Researcher: The target is an EXPERA domain-containing protein from the mallow family, Malvaceae, or possibly one domain of it. The site is a largely hydrophobic surface of helices, with a few charged residues.

Target sequence: MGFIGKVVDTMLLFTFLSMSLVPPLLDSQALLPESVVPDVLLRLYKWYTTEHQDYLLLERPAFFIALTKLELFYVWPLAMINLYGLLTAKPWFKSTCLIFGSALLTSTTAMVGDMLGSQKPMAGKLAMMYSPFIALGFLAVLRGLLTPSTKASSGYANGPASAVKKRA

Starting minibinder, 82 residues: GDDEEEEEAIEKAFDAVMKAMEDYDDDLDEKIEELEEELEEEDDDEDEIEIALRMFAYYFKHLFVMHFLLIIALLLVLRRAR

Computed backbone of the complex, before any changes:
Amino acid sequence: MGFIGKVVDTMLLFTFLSMSLVPPLLDSQALLPESVVPDVLLRLYKWYTTEHQDYLLLERPAFFIALTKLELFYVWPLAMINLYGLLTAKPWFKSTCLIFGSALLTSTTAMVGDMLGSQKPMAGKLAMMYSPFIALGFLAVLRGLLTPSTKASSGYANGPASAVKKRA
Amino acid sequence: GDDEEEEEAIEKAFDAVMKAMEDYDDDLDEKIEELEEELEEEDDDEDEIEIALRMFAYYFKHLFVMHFLLIIALLLVLRRAR
Repeated sequence: MGFIGKVVDTMLLFTFLSMSLVPPLLDSQALLPESVVPDVLLRLYKWYTTEHQDYLLLERPAFFIALTKLELFYVWPLAMINLYGLLTAKPWFKSTCLIFGSALLTSTTAMVGDMLGSQKPMAGKLAMMYSPFIALGFLAVLRGLLTPSTKASSGYANGPASAVKKRA
Repeated sequence: GDDEEEEEAIEKAFDAVMKAMEDYDDDLDEKIEELEEELEEEDDDEDEIEIALRMFAYYFKHLFVMHFLLIIALLLVLRRAR
């Protein structure tokens, strides 16, 4: 795929890089005491939460804490795997990209849905700031679903008759 | 010595990145406010959709610019930790 495929992969590369760094360094602060977090990270986290009145980070409702744990123990490792798989063109990347996109789309939709029902003063802005991640999640799903199988192109051939028997 | 000078330079770079993030966030607020005023003035459904799409494009761009700056800030933190 030409120009469009390169743009999509560049946007996804950036997404995987961000999701490899942000969860352990910033999002983890919802689960950790401030005494174990470096001052510069505390300052960055506090700036964001204060500037945007991000009630999810301030109030930490139960569903958000569950999503944060899922992010740290599932989405973050998956982001690192996808970063590696995309950069090294692994045949399994289409599958891990699809799984990542579905997770990102779902978790972000839950957060945006809570914002839209919350009646918080900054809820509209927060929903708009989070919503591009829904688009990126959907994009990752499409990238995984629309990527041709490398087995067909690489020819894991045992011969036509043998291949038919194994696939049947 | 050299470690103290490097740490000070990294802190200066981190502060500059945070200032850039703050300034860009303020710029987005101004652009969105302008588009919200245009939306209030429009009564044509087709023009309202165009304005809404431009608003989303600004938020999409904002995500990438802010996360670019955020990645730089986080890499500075990791370098300092060495």

Modeller: Both helices of the binder contact that surface. Structures and binding outcomes here all come from prediction, not measurement.

Researcher: The first mutant has Gly1Ser and Glu22Gln. Binder Gly1 makes no steady contact, while Glu22 rests on target Trp47. What happens?

Modeller: The pair is predicted to be harmless, and the starting design remains the current lead. Gln22 adds hydrogen bonds to target Trp47 and Glu51, but binder Met18 loses target Leu44, perhaps offsetting them.

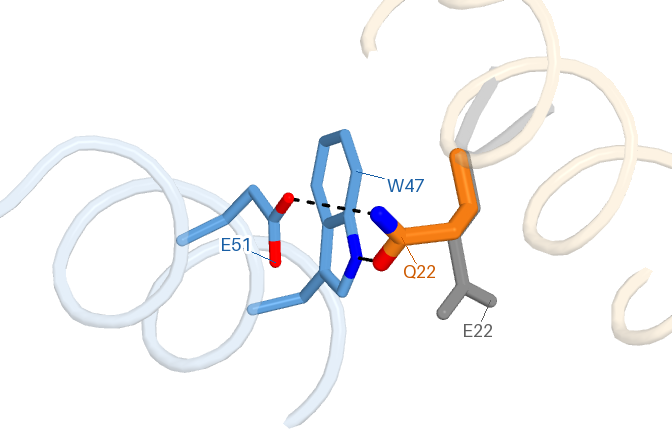
Glu22Gln beside target Trp47 and Glu51, with the old side chain gray, the new one orange and target residues blue. Each close-up shows one of several predicted models, with close polar atoms joined by dashes; the text goes by what most predictions agree on, which may be fewer bonds.

Researcher: What about Phe14Trp, Asp26Lys, Asp29Glu and Leu78Met? On the target, Phe14 touches Val40 and Arg43, Asp26 sits near the like-charged Glu51, Asp29 pairs with Lys125, and Leu78 meets Leu25.

Modeller: Computed binding goes down sharply. Trp14 loses target Arg43, as does binder Asp15, its salt-bridge partner, and Met78 only grazes target Leu25. Glu29 keeps its salt bridge and Lys26 has no steady contact. Poorer packing may outweigh the relieved repulsion.

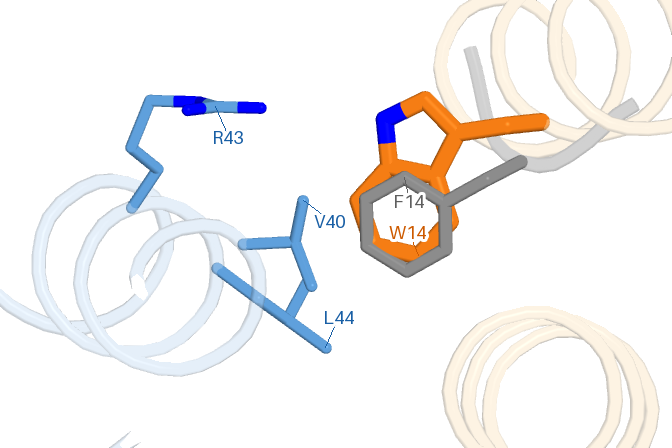
Phe14Trp with target Val40, Arg43 and Leu44.

Researcher: And Leu63Ala with Leu74Phe? Leu63 lies on target Pro132 and Phe133, and Leu74 on target Leu21, Val22, Leu25 and Leu26.

Modeller: Computed binding hardly moves, so neither edit is kept. Ala63 retains its partners, while Phe74 holds only target Leu21 and Leu25. Both positions seem to tolerate a change in hydrophobic size.

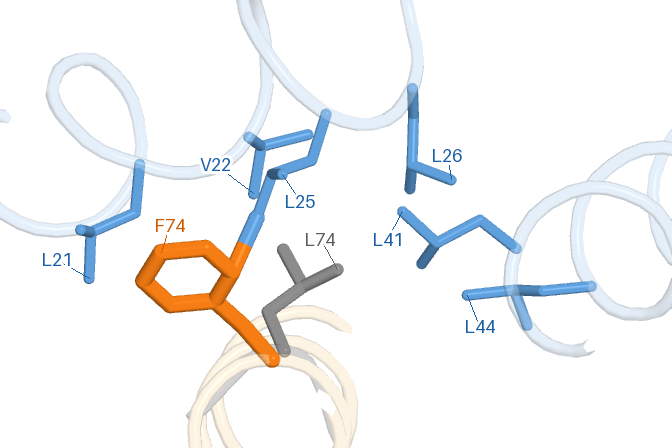
Leu74Phe among target Leu21, Val22, Leu25 and Leu26.

Researcher: Take Asp15Asn, Phe60Ile, Ile71Pro and Leu74Phe. Asp15 pairs with target Arg43, and Leu74 sits in that leucine-rich patch. Phe60 covers target Met11, Pro132 and Leu136, and Ile71 covers target Phe14, Leu17, Ser18 and Leu21.

Modeller: These are expected to hurt badly, and the binder cannot be placed reliably. Proline is a likely cause, since it breaks backbone hydrogen bonding within the contact helix, but it is not isolated here.

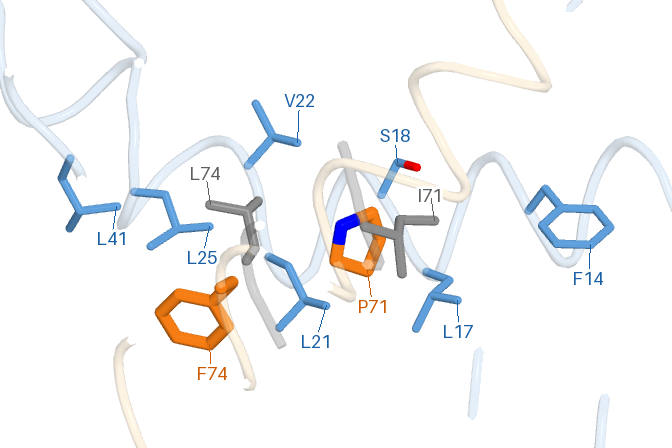
Leu74Phe and Ile71Pro with target Phe14, Leu17, Ser18, Leu21 and Leu25.

Researcher: How about Phe14Trp with Leu70Ala? Binder Phe14 lies against target Val40 and Arg43, and Leu70 against target Val22, Leu26 and Leu44.

Modeller: The combination is predicted to be very harmful. Trp14 merely brushes its partners, binder Asp15 loses its salt bridge, and Ala70 has no steady contact. Tryptophan may fit poorly while alanine leaves a hydrophobic hollow unfilled.

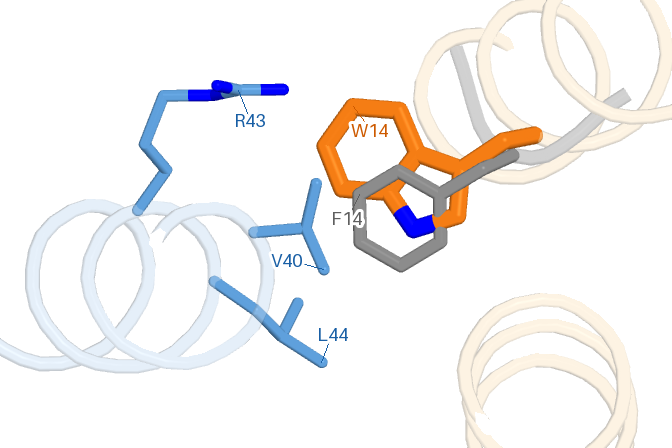
Phe14Trp near target Val40, Arg43 and Leu44.

Researcher: Consider Met18Val, Phe60Tyr, Leu63Phe and Arg80Phe. Met18 contacts target Leu44 and Trp47, Phe60 and Leu63 flank target Pro132, and Arg80 grazes target Val40.

Modeller: They are predicted to be harmless overall, and the current lead stays. Tyr60 hydrogen-bonds to target Ser131 and Phe63 adds target Leu136, but Val18 loses target Trp47 and Phe80 has no steady partner. Gains and losses may cancel. Binder Asp15 loses its salt bridge too, so that bridge seems dispensable.

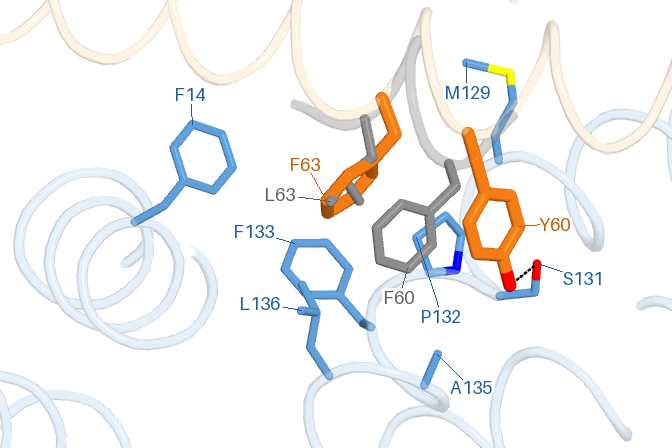
Leu63Phe and Phe60Tyr with target Ser131, Pro132, Phe133 and Leu136.

Researcher: What of Glu22Arg and Phe60Asn? Glu22 touches target Trp47, and Phe60 touches target Met11, Pro132 and Leu136.

Modeller: Computed binding goes far down. Arg22 still lies on target Trp47, but Asn60 loses all steady contact. A small polar side chain probably cannot cover this greasy patch, though the arginine may contribute.

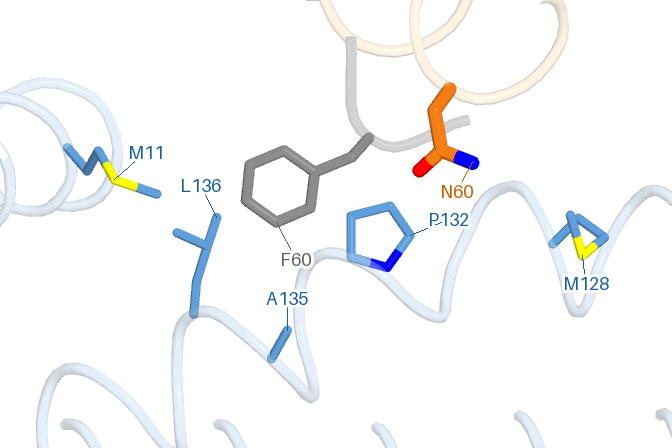
Phe60Asn with target Met11, Pro132 and Leu136.

Researcher: Now Tyr59Leu, Leu63Met, Phe64Met and Val77Ile. On the target, Tyr59 meets Met128 and Met129, Leu63 meets Pro132 and Phe133, Phe64 meets Met11, Phe14 and Leu136, and Val77 meets Val40 and Leu41.

Modeller: This mutant is expected to hurt. Leu59 loses target Met129, and Met64 gives up target Leu136, which Met63 picks up. Ile77 keeps the same partners. The broad aromatic rings may cover this surface better than their replacements.

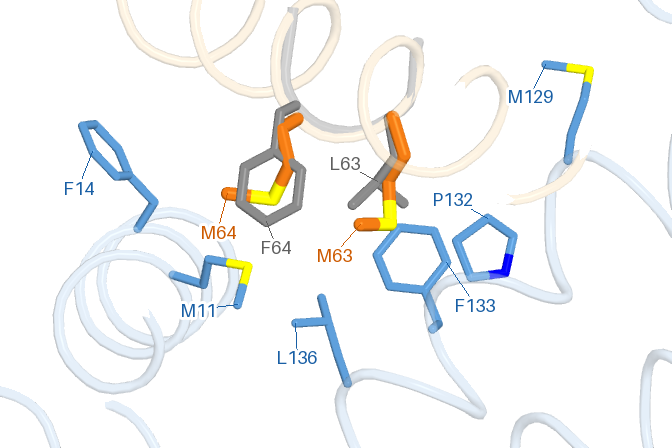
Leu63Met and Phe64Met with target Met11, Phe14, Pro132, Phe133 and Leu136.

Researcher: And Phe14Val, Asp15Asn, Phe60Tyr and Val77Phe? Binder Phe14 and Asp15 engage target Arg43, Phe14 and Val77 touch target Val40, and Phe60 lies on the patch around target Pro132.

Modeller: They are expected to hurt greatly. Val14 scarcely reaches target Val40, although Asn15 hydrogen-bonds to target Arg43, Tyr60 to target Ser131, and Phe77 adds target Pro38. Tyr60 is tolerated in another mutant, so suspicion falls more on the other edits, especially the lost ring at 14.

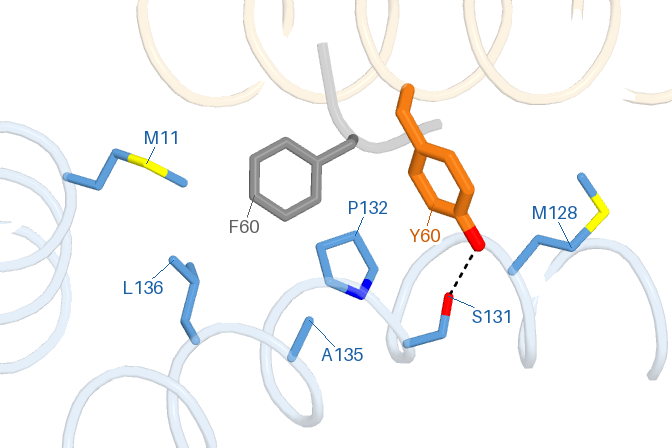
Phe60Tyr with target Met11, Ser131, Pro132 and Leu136.

Researcher: What about Phe60Met, Leu70Ala, Val77Ile and Arg80Asp? Phe60 covers that same patch, Leu70 reaches target Val22, Leu26 and Leu44, and Val77 and, faintly, Arg80 touch target Val40.

Modeller: Computed binding goes down, and the binder shifts. Met60 keeps only target Pro132, Ala70 touches only target Leu21, Ile77 adds target Pro38, and Asp80 has no steady contact. Reduced hydrophobic bulk at 60 and 70 may loosen the fit.

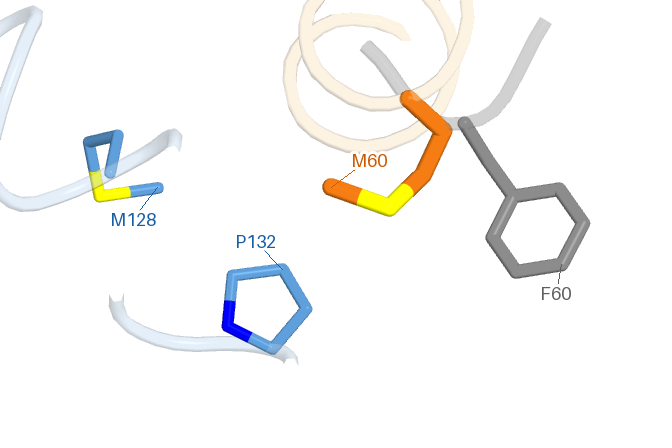
Phe60Met with target Met128 and Pro132, the old binder laid onto the new pose.

Researcher: How do Glu22Gln, Met55Ile, Leu63Phe and Val77Ala fare? Met55 has no steady contact. On the target, Glu22 touches Trp47, Leu63 touches Pro132 and Phe133, and Val77 touches Val40 and Leu41.

Modeller: Together they are predicted to be helpful, and this mutant becomes the current lead. On the target, Gln22 hydrogen-bonds to Trp47 and Glu51, Ile55 brushes Met128, Phe63 adds Leu136, and Ala77 keeps Leu41. A neutral amide near a glutamate and a broader hydrophobic side chain are plausible gains, but both also appear in mutants with no net change, so neither earns the credit alone.

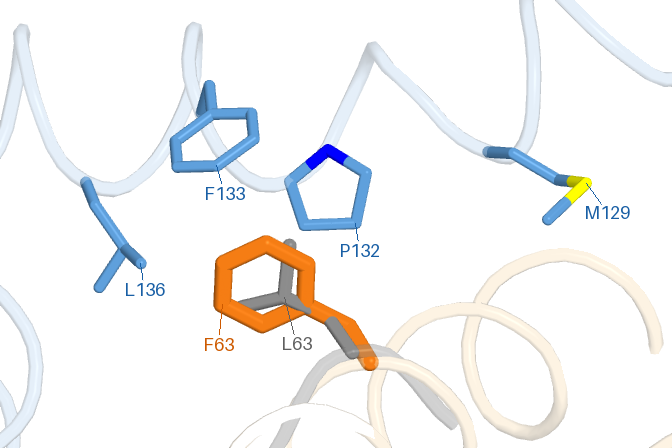
Leu63Phe with target Met129, Pro132, Phe133 and Leu136.

Researcher: And Leu28His with Arg82Gln? Neither old residue steadily touches the target.

Modeller: Computed binding goes up, and both edits join the current lead. Neither new residue makes steady contact. Elsewhere, binder Phe14 gains target Leu44, while binder Tyr59 loses target Lys125 and binder Phe60 loses target Met11. These contacts do not explain the gain.

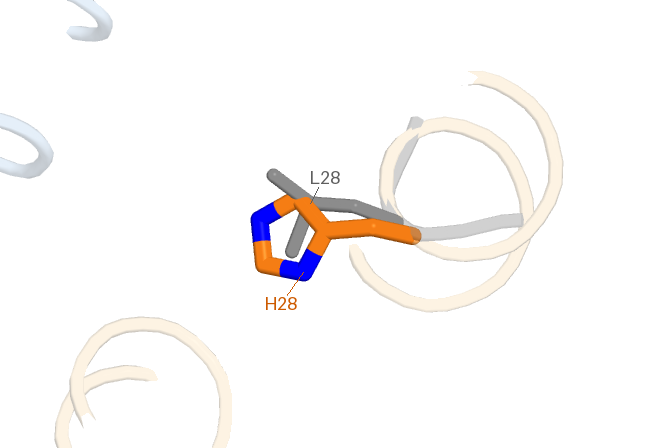
Leu28His, with no target residue close enough to draw.

Researcher: Take Phe14Leu, Met66Arg, Leu74Val and Ala77Ser. On the target, binder Phe14 now touches Val40 and Leu44, Met66 touches Trp47, Leu74 the leucine-rich patch, and Ala77 Leu41.

Modeller: The set is predicted to be severely harmful. Leu14 only skims target Val40 and Arg43, and Val74 loses target Leu21 and Val22. Arg66 trades target Trp47 for hydrogen bonds to target Tyr48 and His52, and Ser77 adds target Val40. The polar contacts apparently cannot replace the lost packing.

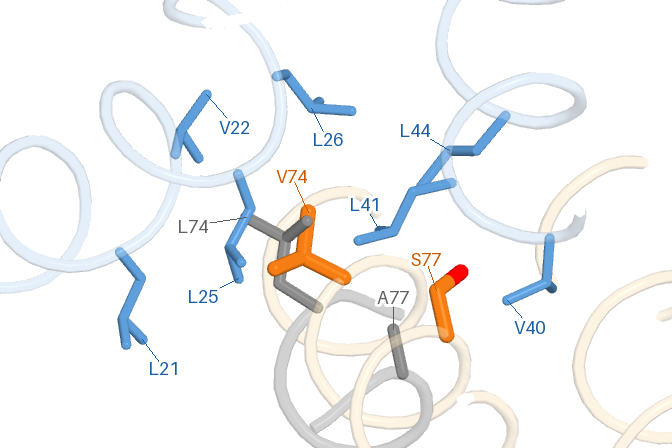
Leu74Val and Ala77Ser with target Leu21, Val22, Leu25, Leu26, Val40 and Leu41.

Researcher: What about Glu48Lys and Ile72Thr, where neither binder residue has a steady target contact?

Modeller: Both together are predicted to be harmless, and the current lead stands. The new side chains also stay clear of the target, which probably explains the tolerance.

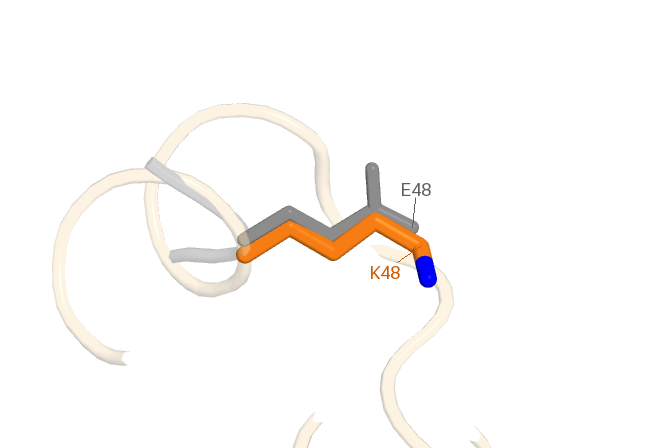
Glu48Lys, with no target residue near enough to show.

Researcher: And Gln22Glu, Glu48Ala, Phe63Pro and Ala77Val? Glu48 has no steady contact. On the target, Gln22 bonds to Trp47 and Glu51, Phe63 covers Pro132, Phe133 and Leu136, and Ala77 meets Leu41.

Modeller: They are expected to hurt substantially. Glu22 loses the hydrogen bonds, Pro63 loses target Phe133 and Leu136 while gaining Met129, and Val77 regains target Val40. Since alanine is tolerated at 63, helix distortion by proline is a likelier cause than small size.

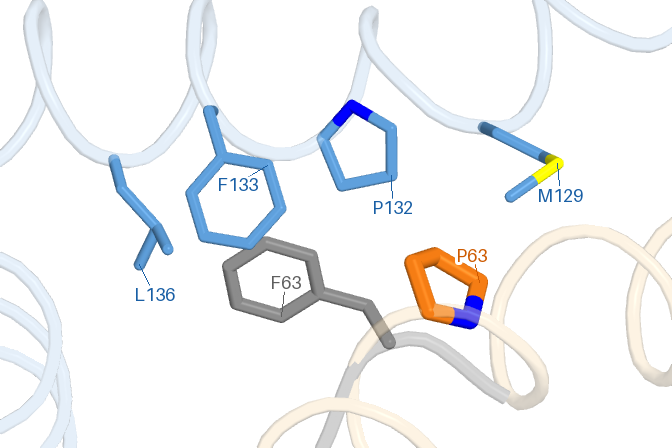
Phe63Pro with target Met129, Pro132, Phe133 and Leu136.

Researcher: Which design comes out best overall?

Modeller: The one carrying Glu22Gln, Leu28His, Met55Ile, Leu63Phe, Val77Ala and Arg82Gln. Its interface is confidently modelled, and it is predicted to bind better than the start.

Final sequence: GDDEEEEEAIEKAFDAVMKAMQDYDDDHDEKIEELEEELEEEDDDEDEIEIALRIFAYYFKHFFVMHFLLIIALLLALRRAQ

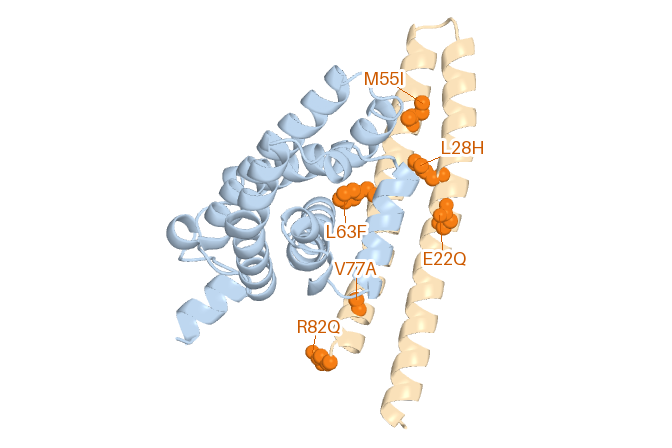
The final complex, with the target pale blue, the binder pale orange and side chains that differ from the start as orange spheres.

Researcher: So what does this target want?

Modeller: The predictions favor an unbroken hydrophobic helix, with aromatics at binder positions 59, 60 and 64 facing target Met128, Pro132 and Met11, and large aliphatics at 70, 71 and 74 against the surface around target Leu21 and Val22. Binder 63 accepts several sizes, and 77 can be small. On the other helix, they favor phenylalanine at 14 against target Val40, with glutamine a plausible fit at 22 beside target Trp47 and Glu51. They disfavor replacing binder Phe14, shrinking Leu70, a small polar residue at 60, and proline in the contact helix, though each of these comes mixed with other edits.